The target was a helix-turn-helix DNA binding domain protein.

Target sequence: MTTATEPKDHGVFVKTTESKRGRWLSPNGLNGLRIHALRYTEADAHRVAKSIIDDPRNRQVRGAEARPLR

Starting minibinder: MSEEDLLYEMANEAADIFLDNLVLQVIVTNRKNIKRVADKLADIVERKFRKKIKGKMSKKERRRQLRNLIIEVLRHLRPRIIAEMRRKGLPVPQ

Here is the predicted structure of the unmutated complex.
Amino acid sequence: MTTATEPKDHGVFVKTTESKRGRWLSPNGLNGLRIHALRYTEADAHRVAKSIIDDPRNRQVRGAEARPLR
Amino acid sequence: MSEEDLLYEMANEAADIFLDNLVLQVIVTNRKNIKRVADKLADIVERKFRKKIKGKMSKKERRRQLRNLIIEVLRHLRPRIIAEMRRKGLPVPQ
Repeated sequence: MTTATEPKDHGVFVKTTESKRGRWLSPNGLNGLRIHALRYTEADAHRVAKSIIDDPRNRQVRGAEARPLR
Repeated sequence: MSEEDLLYEMANEAADIFLDNLVLQVIVTNRKNIKRVADKLADIVERKFRKKIKGKMSKKERRRQLRNLIIEVLRHLRPRIIAEMRRKGLPVPQ
């Protein structure tokens, strides 16, 4: 049986009231350097972004989206 | 745009330029070259972003902060570059 693992080549980019241009979801919060972004598969990044937007406790969030990482 | 966000944007662009430049990638495998490569990348991104550079931060302080961010990027990427070279059977120069 051949198994394939989806690459973890996406991160979550989060825009807030304090950082309208956005920052990357990282181990210690939001970070401006893309290299520190938590890496997900594309599907997981979309699910995490939606979870962030959908959580009413995240009042400062104005947007979240999955974006490719290099 | 805040001056901090501009610096992040510039550092992330430097990372993209570096990842497209095999010669600089090979050069950075020797740790002694990291600062020199960071300065080269800083020169490039300062030129690319010249119309966006604004604010009260002095040119000297902005360059210092930009270089430090790029050094952090290069140090983070260096092990990945070395691993890729080894996977391909390429010698890691010193």

Every structure and every effect on binding here came from a prediction, so each is a plausible guess rather than a measurement.

The first trial put tyrosine in place of His76, on the binder's fourth helix, and the variant ranked lower. Histidine had rested against the target's Ile35. Tyrosine kept that contact, hydrogen-bonded to the Ile35 backbone and reached the target's His36, but the binder's Leu69 and Leu77 lost their packing. The larger ring may have unsettled its neighbors.

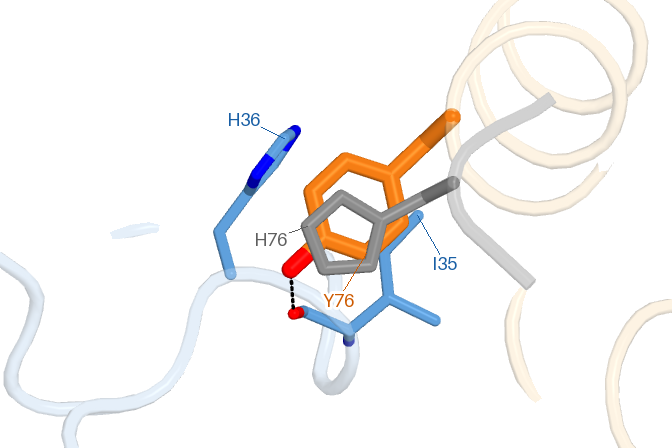
Tyrosine in place of His76 beside Ile35 and His36, with the old side chain gray, the new one orange and target residues blue. Throughout, dashed lines are the polar contacts of just the one model drawn; the text counts only contacts that most of the models share.

Glycine in place of Asp16, on the first helix, was predicted to weaken binding severely. The aspartate had formed salt bridges with the target's Arg34 and Arg70, and without it no reliable complex emerged. Glycine offers no charge and tends to loosen helices, and either could have mattered.

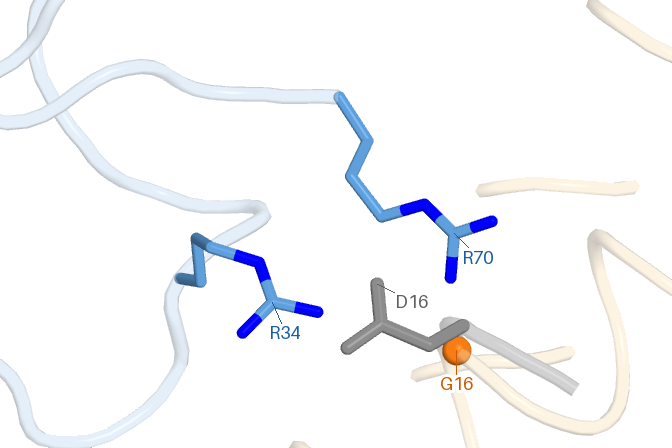
Glycine in place of Asp16, with the target's Arg34 and Arg70.

With tryptophan in place of Arg80, on the fourth helix, the design ranked worse. Arginine had sat near a like charge, the target's Arg39, but also hydrogen-bonded to the backbone of Arg70. Tryptophan made no lasting contact, so that bond was perhaps worth the repulsion.

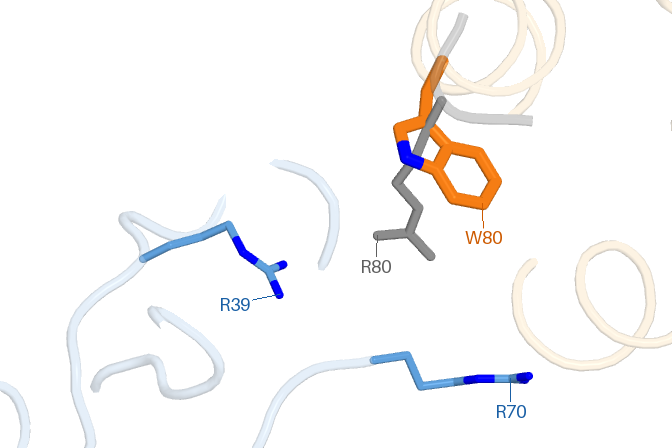
Tryptophan in place of Arg80, with the target's Arg39 and Arg70.

Glutamine in place of Glu4, early in the first helix, left the ranking about level. A salt bridge to the target's Arg23 disappeared, apparently at little cost, perhaps because the binder's Asp5 also paired with that arginine. The starting sequence remained the working design.

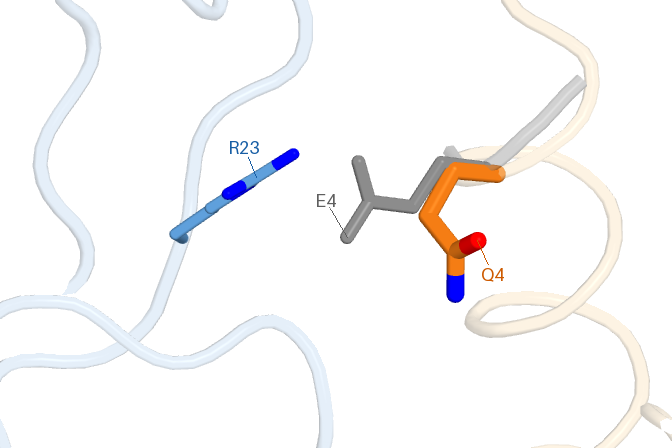
Glutamine in place of Glu4, with the target's Arg23.

Next came alanine in place of Glu9 and glutamate in place of Ala15, together expected to enhance affinity. On the first helix, Glu9 had only grazed the target's Arg21, and alanine made no stable contact. Position 15 went from brushing the target's Arg34 to forming a salt bridge with it. That was a plausible source of the gain, though neither mutation was tested alone. Both entered the working design.

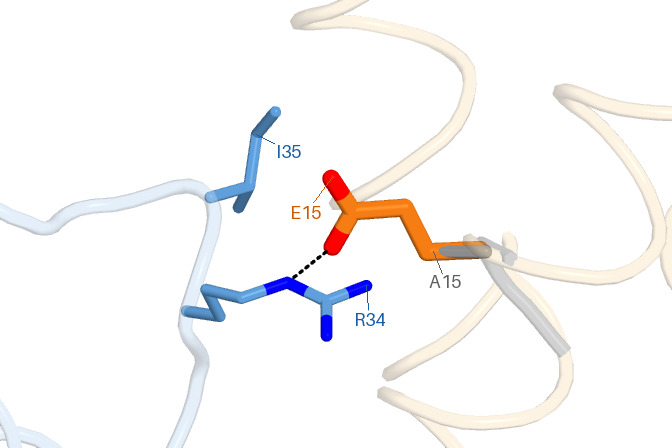
Glutamate in place of Ala15, with the target's Arg34 and Ile35.

Leucine in place of Glu15, combined with tyrosine in place of His76, ranked far lower. Leucine gave up the new salt bridge and lay against the target's Ile35, while tyrosine touched Ile35 and His36 as histidine had. The lost charge may have hurt, but the tyrosine could have shared the blame.

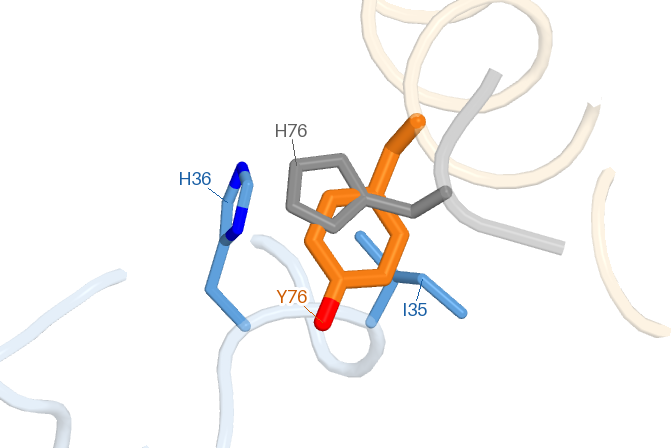
Tyrosine in place of His76, with the target's Ile35 and His36.

Glutamate in place of Asn12, midway along the first helix, was predicted to strengthen binding. Asparagine had hydrogen-bonded to the target's backbone at Gly32 and Arg34. Glutamate traded this for salt bridges with Arg21 and Arg34 and a hydrogen bond to Trp24, while the binder's Asp5 picked up the target's Ser19. A long acidic side chain seemed well suited to these arginines, and it joined the working design.

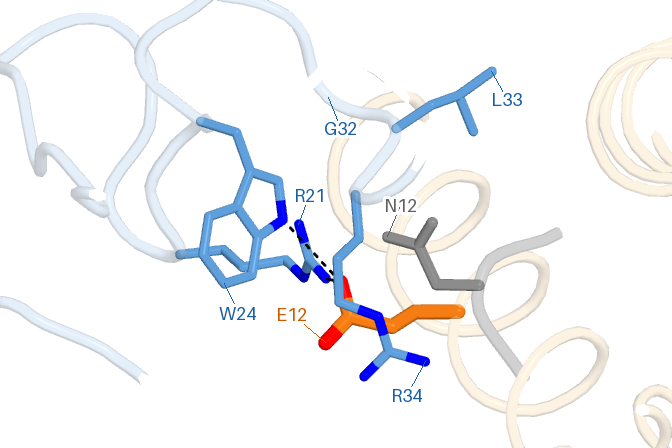
Glutamate in place of Asn12, with the target's Arg21, Trp24 and Arg34.

Aspartate in place of Glu12 was then expected to reduce affinity sharply. It had the same charge but was one carbon shorter. It kept the salt bridge to the target's Arg21, lost the one to Arg34 and the bond to Trp24, and turned to the Arg34 backbone. Reach evidently mattered as well as charge.

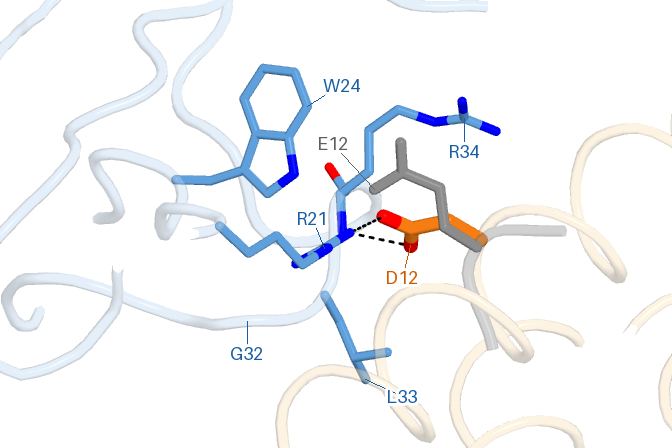
Aspartate in place of Glu12, with the target's Arg21, Trp24 and Arg34.

A variant with tyrosine in place of Glu15 ranked worse. The ring lay against the target's Arg34 and Ile35 and hydrogen-bonded to the Arg70 backbone, but the salt bridge was gone, and the binder's Glu12 lost its pairing with Arg21. Extra packing did not appear to replace the charge.

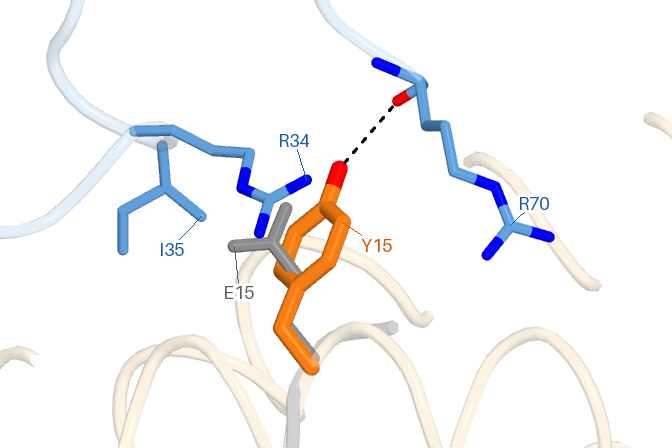
Tyrosine in place of Glu15, with the target's Arg34, Ile35 and Arg70.

Asparagine in place of Asp16, along with tyrosine in place of His76, was predicted to weaken binding. Asparagine still hydrogen-bonded to the target's Arg34 and Arg70 but, being neutral, formed no salt bridges. Tyrosine added contact with His36, and the binder's Arg80 let go of the Arg70 backbone. The result fitted a need for charge at position 16 without isolating it.

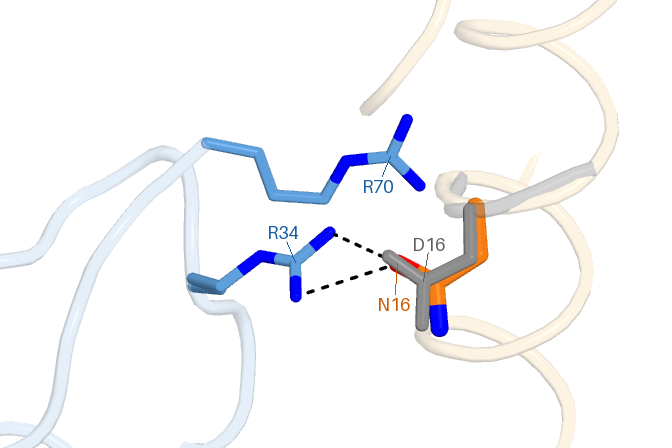
Asparagine in place of Asp16, with the target's Arg34 and Arg70.

With glutamate in place of Asp5 and tryptophan in place of Glu12, the design ranked much lower. The longer acid at position 5 lost the target's Ser19 and Arg23, though it bonded to the backbone of Lys20 and Arg21. Tryptophan packed against the target's Phe13, Trp24 and Arg34 but sacrificed glutamate's salt bridges. Either loss could have been responsible.

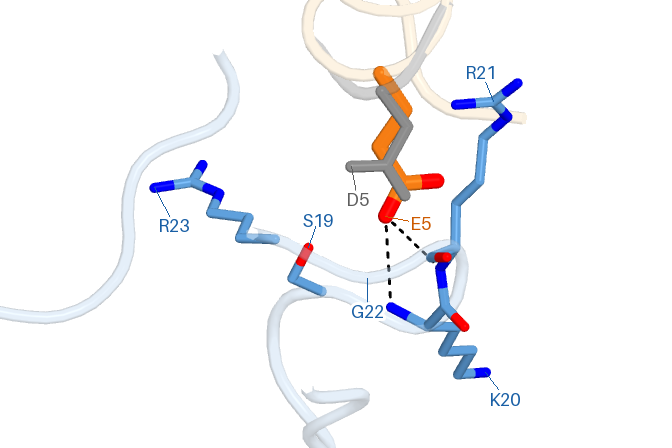
Glutamate in place of Asp5, with the target's Ser19, Lys20, Arg21 and Arg23.

Another trial paired glutamine in place of Glu4 with arginine in place of Glu72, and was expected to reduce affinity greatly. Glutamine again lost the salt bridge to the target's Arg23. On the fourth helix, Glu72 had leaned on the target's Leu33 and hydrogen-bonded to His36, whereas arginine hardly reached either. Since the glutamine alone had been tolerated in an earlier design, suspicion fell on the charge reversal, which faced an arginine-rich target.

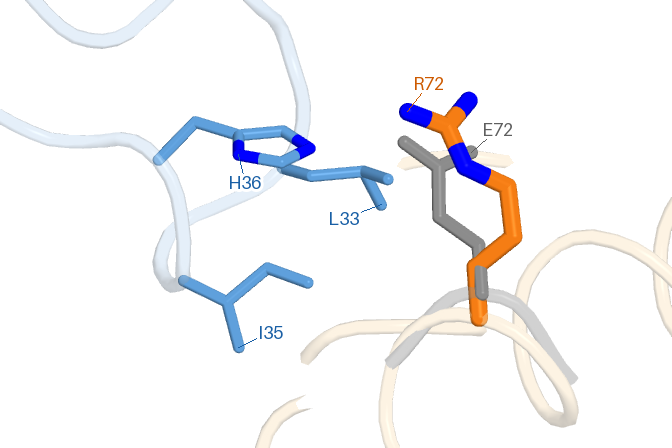
Arginine in place of Glu72, with the target's Leu33, Ile35 and His36.

Isoleucine in place of Glu4 and tyrosine in place of Glu12 together ranked far worse. No dependable binding arrangement was found, so the new contacts could not be read. The pair removed acids that had engaged the target's Arg21, Arg23 and Arg34, and earlier trials suggested that Glu12 was the greater loss.

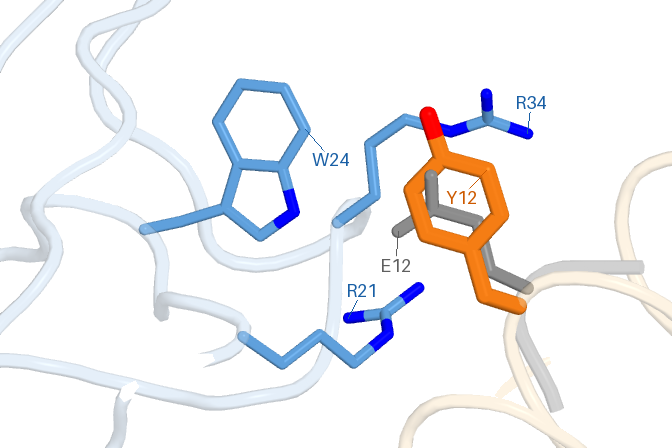
Tyrosine in place of Glu12, with the target's Arg21, Trp24 and Arg34.

Tyrosine in place of His76, this time with arginine in place of Pro79, ranked higher. Tyrosine stayed against the target's Ile35 without the backbone hydrogen bond histidine had been making, and Arg79 made no persistent contact. The binder's Glu15 gained packing on Arg34, but the contacts explained little. Removing a proline may have steadied the fourth helix, although that mutation was never tested alone. The working design took both.

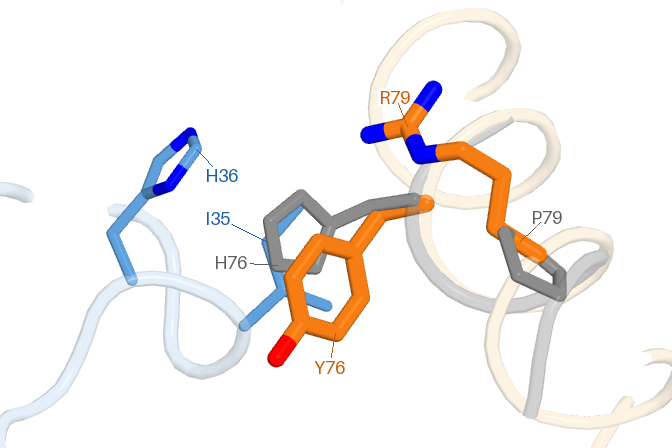
Tyrosine in place of His76 and arginine in place of Pro79, with the target's Ile35 and His36.

Alanine in place of Glu15 and histidine in place of Tyr76, both reversions, were predicted to weaken binding substantially. Histidine touched the target's Ile35 as tyrosine had, but alanine lost the salt bridge and scarcely met Arg34. This pointed toward Glu15 again, without excluding a role for position 76.

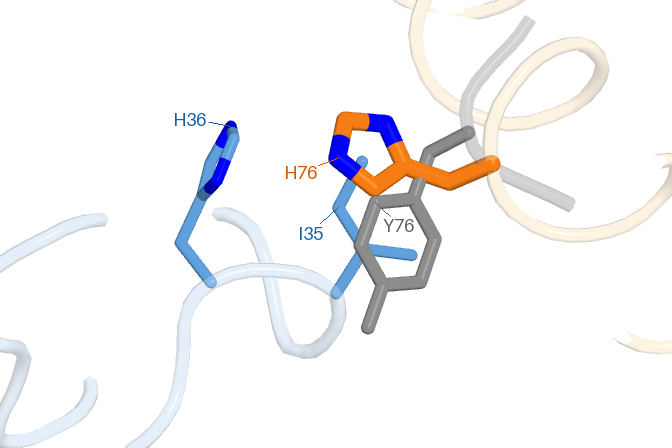
Histidine in place of Tyr76, with the target's Ile35 and His36.

The variant carrying isoleucine in place of Glu12 and glutamine in place of Leu69 ranked far lower. It gave no trustworthy model of the complex. Isoleucine could not supply glutamate's salt bridges, and polar glutamine replaced a fourth-helix leucine that had packed against the target's Leu33. Their separate costs remained unknown.

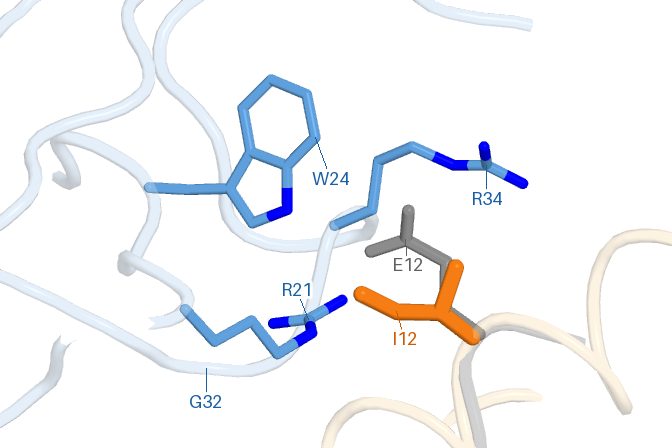
Isoleucine in place of Glu12, laid onto the earlier design's pose, with the target's Arg21, Trp24, Gly32 and Arg34.

Leucine in place of Lys88, further along the fourth helix, was expected to enhance affinity. Neither side chain held any contact with the target, so the interface offered no explanation. Leucine may have favored the binder's own fold or helped by removing a positive charge. It was kept.

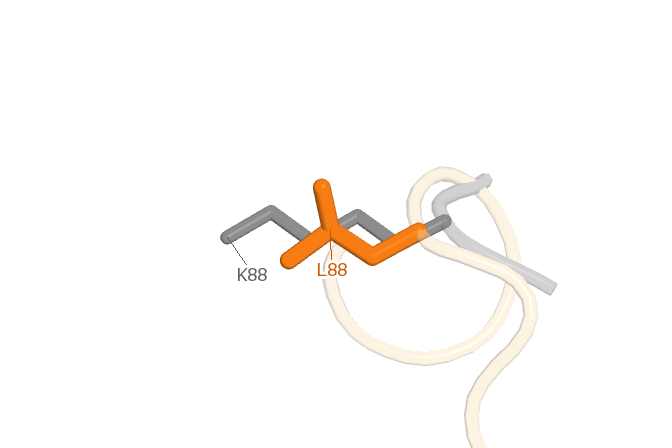
Leucine in place of Lys88, with no target residue close enough to be drawn.

That working design was the best overall. It carried Ala9, Glu12, Glu15, Tyr76, Arg79 and Leu88, ranked far above the start, and had a confidently predicted interface.

Final minibinder: MSEEDLLYAMAEEAEDIFLDNLVLQVIVTNRKNIKRVADKLADIVERKFRKKIKGKMSKKERRRQLRNLIIEVLRYLRRRIIAEMRRLGLPVPQ

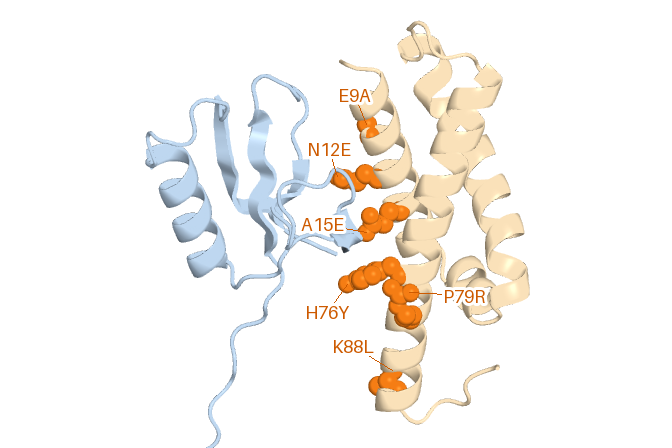
The final complex, with the target pale blue, the binder pale orange and side chains that differ from the start as orange spheres.

The predictions favored, above all, an acidic face on the binder's first helix to meet the target's arginines. Position 12 preferred glutamate, long enough to engage Arg21, Trp24 and Arg34. Glu15 paired with Arg34, and Asp16 with Arg34 and Arg70. Asp5 held Ser19 and Arg23, while Glu4 seemed more dispensable. Asp20 also paired with Arg70 but was never varied.

Beside these charges, the modelled binder covered the target's Leu33 and Ile35 with Tyr8, Leu69, Val73, Tyr76 and Leu77, supported by Glu72 at His36 and Arg80 at the Arg70 backbone. Tyrosine at position 76 ranked higher only when it arrived with Arg79, and Leu88 helped from outside the interface. The predictions argued against shortening Glu12, exchanging the central acids for neutral or bulky side chains, or putting tryptophan at position 80, and less directly against a positive charge at position 72. Against this target, added packing was not predicted to make up for losing a central salt bridge.